# Designing a nanobody against a bacterial ANTAR domain-containing protein

The target is an ANTAR domain-containing protein from bacteria.

Target sequence: MLRLDGDDMDRLVEEENRRMRRLRFIVDLARSVLMQSDLSIQEAYRIMEDAKKAALILFPDKEDVYDLIYAPRFKRIISGKFTMHGSYFGKN

Starting nanobody, numbered sequentially rather than by an antibody scheme: QLQLVESGGGLVQAGGSMRLSCAASRNTIDYYMGWHRQAPGKQRELVAKILRSITHYADSVKGRFTISRDNTKNTVYLQMNSLKVEDTAVYYCAAEPLDSDNEYWGQGTQVTVSS

Modelled complex:
């Protein structure tokens, strides 16, 4: 059984905060690339897959959370971009 | 320890192109790899980063510079096109593993853009 003192707890909090900042950066960059770049659908799926792989390096035991929160957002972007003669959406 | 070695810098005319290389001493698949630059009298600034297939660019280089990687050679590239005098700087390769606080830096390579 591991014992944690105050210095160990502070270190764990700092590491968690660093990993969270990196996760937000990765997700924001992946979203930006998906929305802005002229990608093939295969390249878009590779970006989504790579964002997940990087996220699970940061948080190996949180795949379920990732799949609940971030994966649907990326899938929506890809679906909107690639179903698209999307220049036709929203017309009466 | 991770070692990074830059190459490819030198003198180029404005409007020209140059490619920088950063060879890593081991696999960096789960490292944030990037290029930074520092002009005389200025702060070091991010130019581009890459994590697997995900890329990011500073606004000042978007559309002109492309970062890429070859994982079989453990090498990251910066293709610089349409170079401007303002791109003159020492360019540094940097590597940051996703799962630690470590940062690794190369020695830098000089890029000089003449008008």
């Amino acid at each position: 059984m591991l014992r944690l003192d105050g210095d160990d707890m502070d270190r764990l909090v700092e590491e968690e905060n660093r990993r969270m900042r990196r996760l937000r950066f990765i997700v924001d960059l992946a979203r930006s690339v998906l929305m802005q770049s002229d990608l093939s659908i295969q390249e878009a799926y590779r970006i989504m897959e790579d964002a997940k792989k990087a996220a699970l390096i940061l948080f190996p035991d949180k795949e379920d959370v990732y799949d609940l929160i971030y994966a649907p957002r990326f899938k929506r972007i890809i679906s909107g971009k690639f179903t698209m003669h999307g220049s036709y959406f929203g017309k009466n | 320890q991770l070692q990074l070695v830059e190459s490819g810098g030198g003198l180029v005319q404005a409007g020209g192109s140059m490619r920088l290389s950063c060879a890593a001493s081991r696999n960096t698949i789960d490292y944030y790899m990037g290029w930074h630059r520092q002009a005389p009298g200025k702060q070091r600034e991010l130019v581009a980063k890459i994590l697997r297939s995900i890329t990011h660019y500073a606004d000042s280089v978007k559309g002109r510079f492309t970062i890429s990687r070859d994982n079989t050679k453990n090498t990251v590239y910066l293709q610089m096109n349409s170079l401007k005098v303002e791109d003159t700087a020492v360019y540094y390769c940097a590597a940051e593993p996703l799962d630690s606080d470590n940062e690794y830096w190369g020695q830098g390579t000089q890029v000089t853009v003449s008008s």

All structures and binding changes here are computational predictions, and none has been confirmed by measurement.

## 1. R to K at position 52 and S to G at position 53

This pair of CDR2 mutations is predicted to reduce affinity sharply, so the starting design remains the baseline. In that design, the nanobody's R52 forms a salt bridge with target D50, while its neighbour S53 hydrogen-bonds to the same aspartate and rests against target R46. The variant has no reliable modelled pose, and the loss cannot be assigned to either mutation alone.

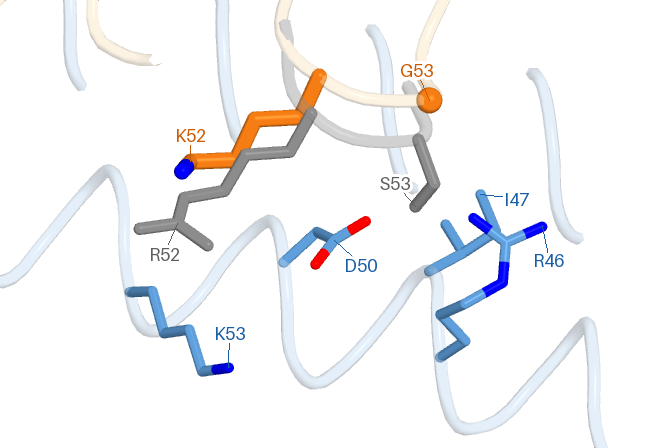
R to K at 52 and S to G at 53, with old side chains in gray, new ones in orange, and target R46, I47, D50 and K53 in blue. These views use one predicted model apiece and draw its polar contacts as dashes; the discussion ignores those that don't recur across predictions.

## 2. S to G at position 53

With only the glycine mutation, the nanobody is a weaker predicted binder than the baseline, and S53 stays. No dependable pose emerges, but glycine lacks the hydroxyl that serine offers target D50, and it may also loosen the loop. The drop is smaller than in variant 1, suggesting that lysine at 52 adds a cost there.

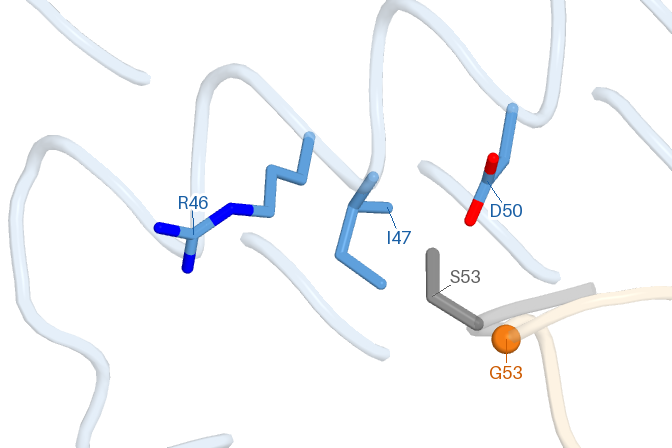
S to G at 53, beside target R46, I47 and D50.

## 3. E to T at position 96

This CDR3 mutant is expected to bind about as well as the baseline and is not carried forward. Nanobody E96 forms a salt bridge with target R22, which threonine only grazes. However, the nanobody's D101 picks up a bridge to R22, and its L98 gains contact with target I26 and L58. These adjustments may offset the loss.

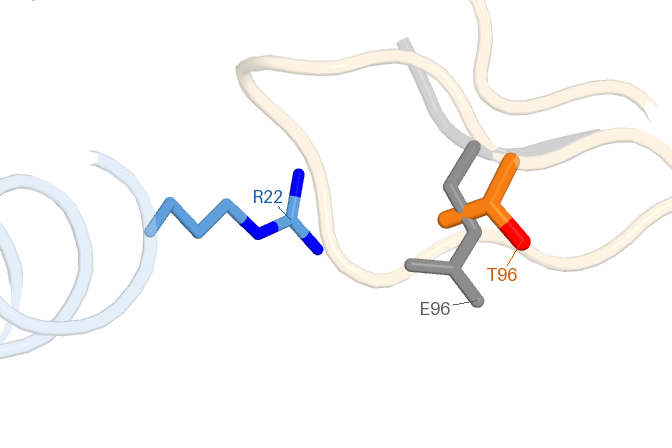
E to T at 96, beside target R22.

## 4. R to F at position 52 and H to L at position 56

Together, these CDR2 mutations are predicted to enhance affinity, and both enter the baseline. Arginine at 52 pairs with target D50 but also sits close to the positive charge of target K53. Phenylalanine gives up the salt bridge, still lies against both residues, and extends its contact to target A54 and I57. At 56, leucine touches target L29 as histidine does.

Less charge repulsion and a better hydrophobic fit are plausible reasons for the gain, though the contributions of the mutations cannot be separated.

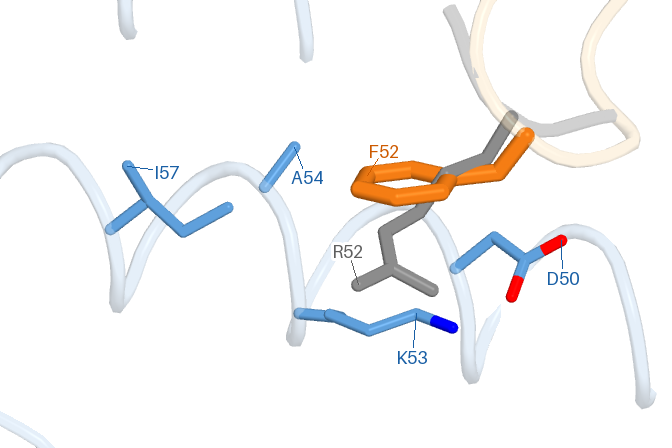
R to F at 52, with target D50, K53, A54 and I57.

## 5. S to G at position 53 and I to V at position 54

This variant is a much weaker predicted binder than the new baseline and is set aside. In the baseline, S53 hydrogen-bonds to target D50, and I54 nestles among target L29, I47, D50 and A51. The variant cannot be placed with confidence. Glycine is already unfavorable in variant 2, and valine, a carbon smaller than isoleucine, may compound the problem by filling less space.

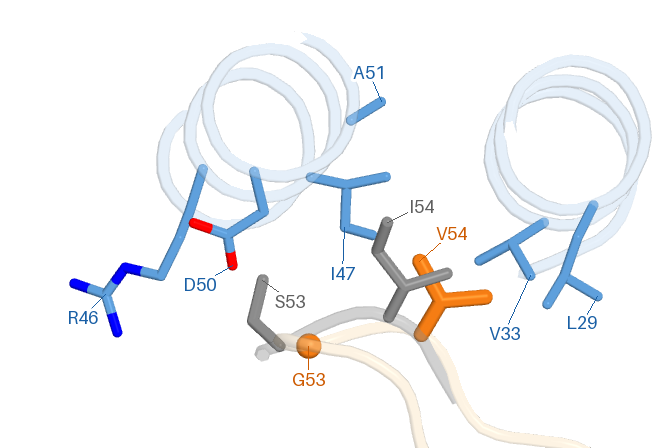
S to G at 53 and I to V at 54, with target L29, V33, R46, I47, D50 and A51.

## 6. L to Y at position 98

The tyrosine mutant is expected to bind far less tightly than the baseline and is dropped. L98, in CDR3, sits against the nonpolar target residues I26, A54 and I57 and makes a backbone hydrogen bond to target R22. There is no trustworthy pose for the mutant, but a large ring with a polar tip may fit this patch poorly.

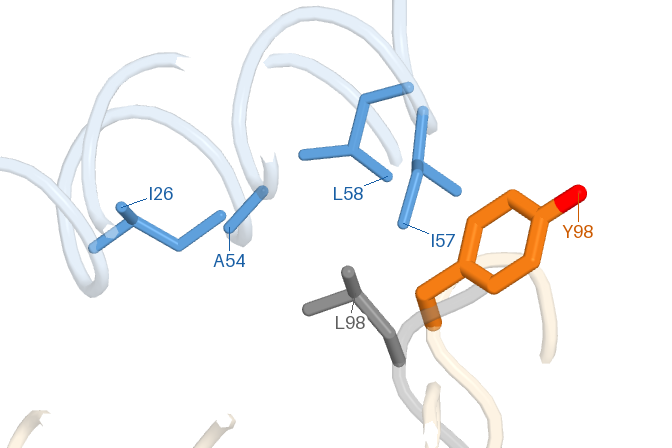
L to Y at 98, with target I26, A54, I57 and L58.

## 7. Y to I at position 32

The prediction for this CDR1 mutation is roughly affinity-neutral, so the baseline keeps Y32. Isoleucine preserves the contact with target F25 and adds one with target R22. Elsewhere, nanobody S53 gains contact with target R46, while nanobody D101 loses its salt bridge to R22. An aromatic ring appears to be optional at position 32.

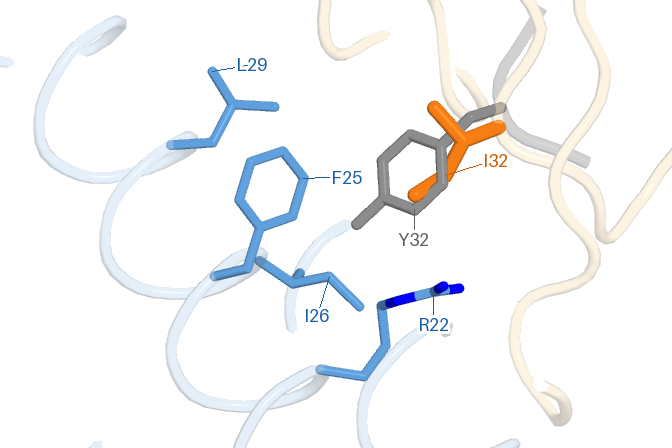
Y to I at 32, with target R22, F25, I26 and L29.

## 8. L to I at position 98

With isoleucine at 98, the nanobody is a stronger predicted binder and becomes the baseline. The side chain stays on target A54 and I57 but trades target I26 for L58. The gain comes even though nanobody positions 98 and 100 lose backbone hydrogen bonds to target R22. Isoleucine is the same size as leucine but branches closer to the backbone, so the likely advantage is shape.

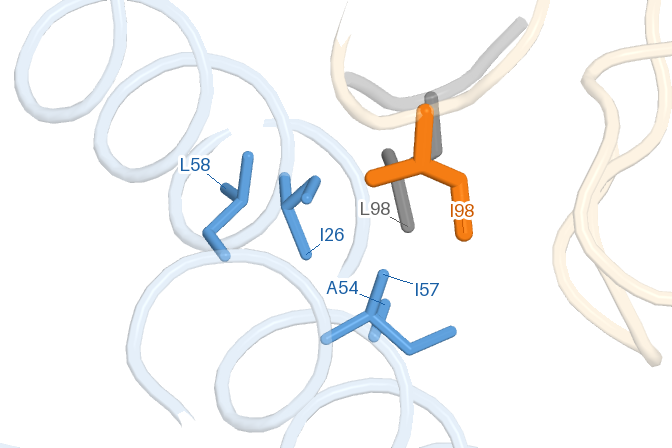
L to I at 98, with target I26, A54, I57 and L58.

## 9. D to L at position 30 and F to R at position 52

This double mutant is expected to bind much less tightly than the baseline, and neither mutation is kept. In the baseline, D30 of CDR1 touches target I57, and F52 lies across target D50, K53, A54 and I57. The variant yields no reliable pose. Restoring arginine may bring back the repulsion with K53, but losing the nanobody's aspartate could matter as much or more.

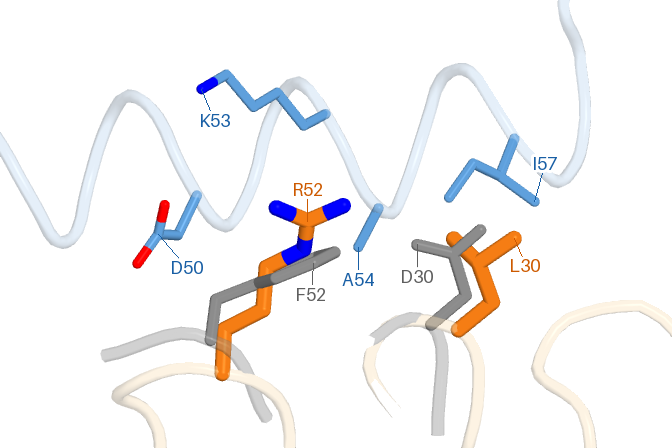
D to L at 30 and F to R at 52, with target D50, K53, A54 and I57.

## 10. T to V at position 55

This CDR2 mutation is computed to leave affinity about the same, and T55 stays. Threonine only brushes target L29 and V33, and valine only brushes V33. Nanobody I54 also loses contact with target I47, with no evident penalty. Swapping a hydroxyl for a methyl probably matters little at the edge of the interface.

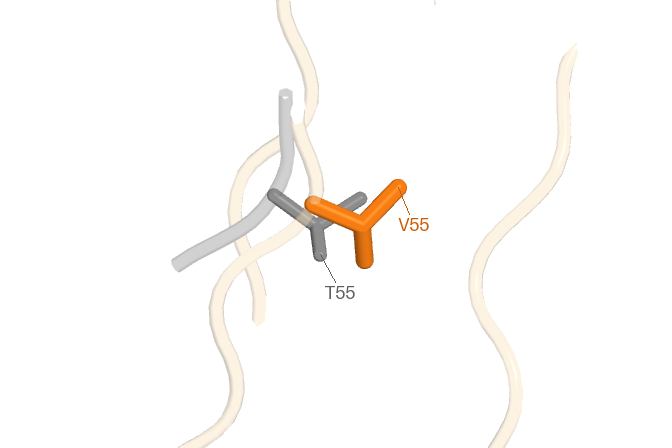
T to V at 55, with no target residue near enough to be drawn.

## 11. I to E at position 54

The glutamate variant is a far weaker predicted binder than the baseline and is discarded. Nanobody I54 occupies a mostly nonpolar site lined by target L29, A30, I47, D50 and A51. The variant's own pose is uncertain, but glutamate in that site would have to shed water and sit near the negative charge of D50, both of which are probably costly.

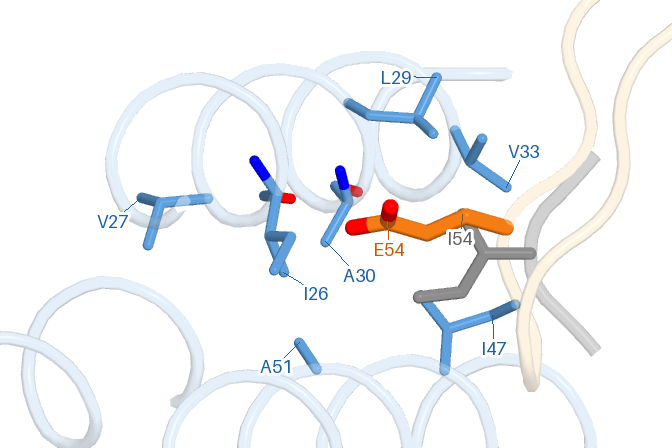
I to E at 54, laid onto the baseline's pose, among target residues including L29, A30, I47 and A51.

## 12. S to F at position 53

This mutant is expected to bind far less well than the baseline, which keeps its serine. Phenylalanine retains the contact with target R46 and the backbone hydrogen bond to target D50, but the side-chain hydrogen bond to D50 disappears. Since both glycine and phenylalanine fare worse, serine's hydroxyl looks important. The bulk of the ring may add to the penalty.

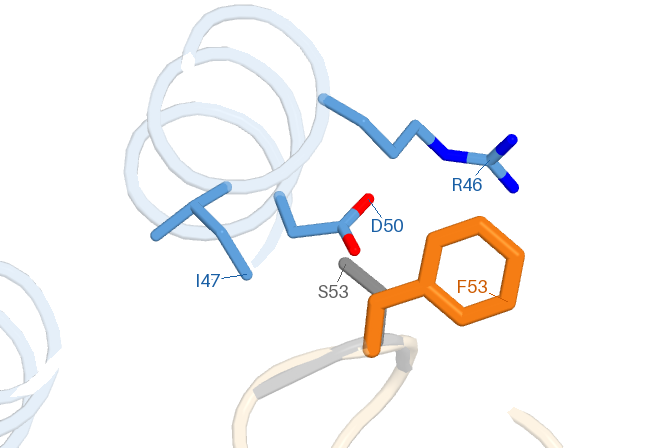
S to F at 53, beside target R46, I47 and D50.

## 13. I to W at positions 54 and 98

The paired tryptophans are predicted to reduce affinity greatly and are not adopted. The baseline's I54 sits in the site around target L29, A30 and I47, and its I98 rests on target A54, I57 and L58. No convincing pose is found for the variant. Tryptophan is probably too large for at least one of these sites, consistent with the result for tyrosine at 98.

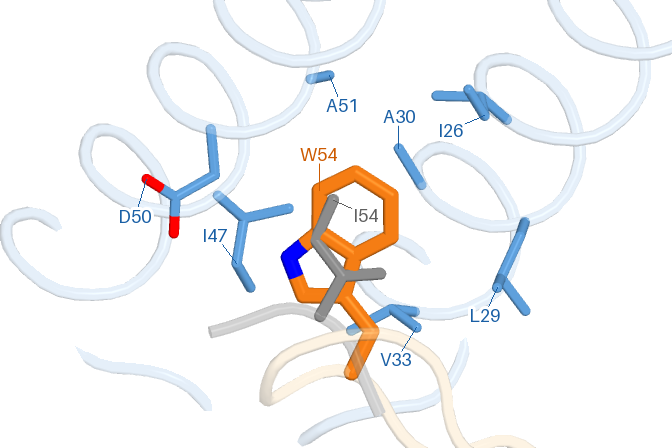
I to W at 54, among target residues including L29, A30, I47, D50 and A51.

## 14. T to E at position 55 and I to E at position 98

Carrying both glutamates, the nanobody is a weaker predicted binder, so the baseline stands. Position 55 still only skims target L29 and V33. Nanobody E98 keeps contact with target I57 and L58, loses target A54, and gains a backbone hydrogen bond to target R22.

Nearby, nanobody P97 and S100 also gain backbone bonds to R22, while D99 loses its own and D101 loses its salt bridge. Placing a charge on the nonpolar patch under position 98 is a plausible cost, though that mutation is not tested alone.

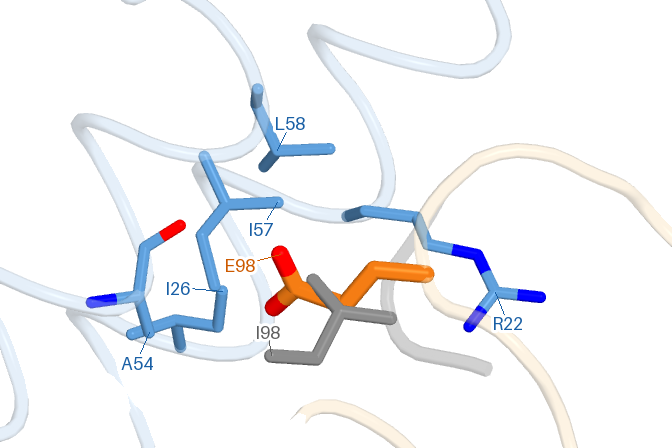
I to E at 98, with target R22, I26, A54, I57 and L58.

## 15. I to L at position 54

The leucine mutant is expected to bind more tightly than the baseline and takes its place. Leucine keeps the contacts with target L29, A30 and I47 and gives up those with target D50 and A51. The contacts alone do not explain the gain. Leucine's branching may simply fit this site with less strain.

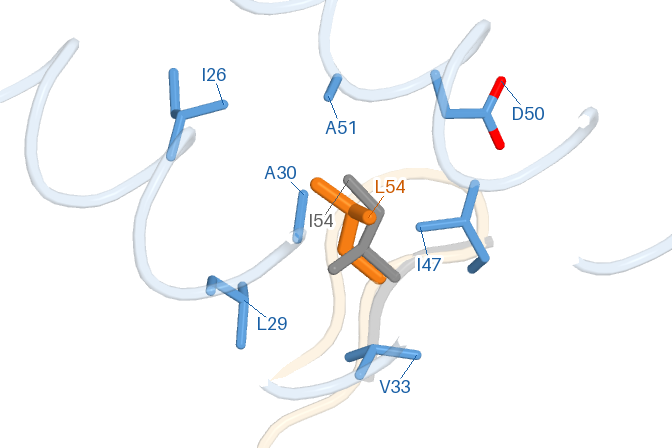
I to L at 54, among target residues including L29, A30, I47, D50 and A51.

## 16. D to F at position 30

The prediction for this mutation is a large loss of affinity, so D30 is retained. Aspartate touches target I57, whereas phenylalanine finds no stable contact and the nanobody shifts on the target. Nanobody I29 now meets I57, and its Y31 meets target F25 and I26. Meanwhile, nanobody Y32 leaves F25, and F52 loses target K53 and A54. The aspartate may help hold the loops in their favored arrangement.

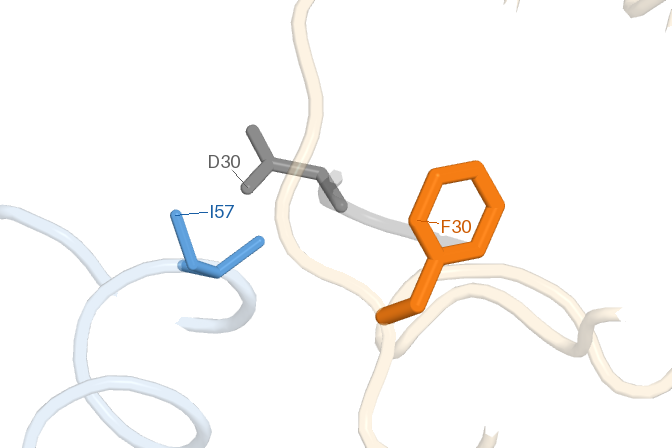
D to F at 30, beside target I57.

## 17. Y to L at position 32 and D to S at position 99

This variant is a weaker predicted binder than the baseline and is left behind. Leucine at 32 scarcely reaches target F25, and the backbone hydrogen bond at position 99 moves from target R22 to R18. Nanobody D101 loses its salt bridge to R22, although E96 and P97 form new bonds to that arginine and nanobody L51 meets target I26. Either the looser contact with F25 or the rearranged CDR3 could account for the decline.

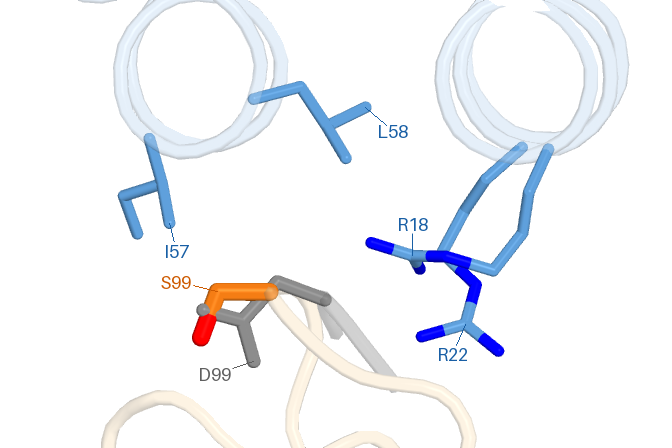
D to S at 99, with target R18, R22, I57 and L58.

## 18. D to I at position 101

This CDR3 mutant is expected to bind less tightly than the baseline, so D101 stays. Its salt bridge with target R22 gives way to an isoleucine resting against target R18. Nanobody E96 forms a replacement bridge to R22, and I98 and S100 add backbone hydrogen bonds to it. These apparently do not make up for the missing aspartate.

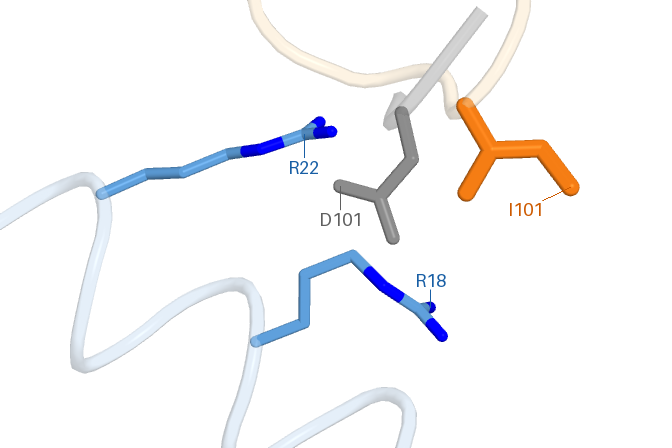
D to I at 101, beside target R18 and R22.

## The best design

The best design is variant 15, which carries R to F at 52, I to L at 54, H to L at 56 and L to I at 98. It is predicted to bind far better than the starting nanobody, and its interface is modelled with confidence.

Final sequence: QLQLVESGGGLVQAGGSMRLSCAASRNTIDYYMGWHRQAPGKQRELVAKILFSLTLYADSVKGRFTISRDNTKNTVYLQMNSLKVEDTAVYYCAAEPIDSDNEYWGQGTQVTVSS

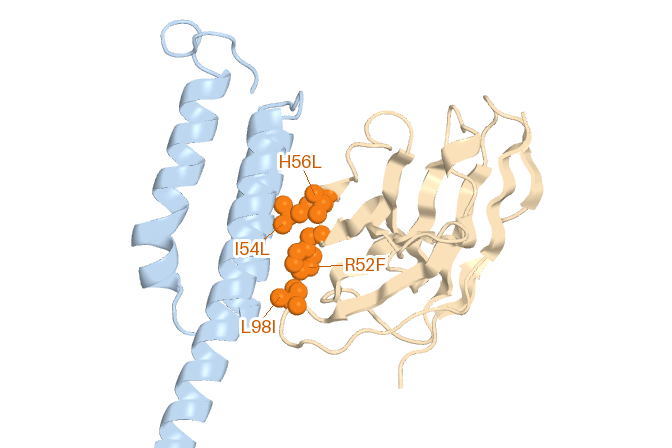
The final complex, with the target in pale blue, the nanobody in pale orange, and side chains that differ from the start as orange spheres.

## What this target wants from a binder

The predictions favor a binder whose CDR2 and CDR3 lay hydrophobic side chains against the target's helices. Position 54 does best with leucine, against target L29, A30 and I47. Position 98 does best with isoleucine, against target A54, I57 and L58. These opposite preferences show why both isomers are worth trying. Phenylalanine at 52 and leucine at 56 are favored as a pair, with the ring reaching target A54 and I57 and the leucine covering target F25 and L29.

Around this core, the predictions favor serine at 53 to hydrogen-bond with target D50, aspartate at 101 to pair with target R22, and aspartate at 30 beside target I57. Position 32 accepts tyrosine or isoleucine against target F25, while valine at 55 and threonine at 96 make little difference.

The predictions argue against aromatic or acidic side chains at 54 and 98, although some of that evidence comes from paired mutations. They also argue against removing the hydroxyl at 53, or replacing the aspartates at 30 and 101 with hydrophobic residues.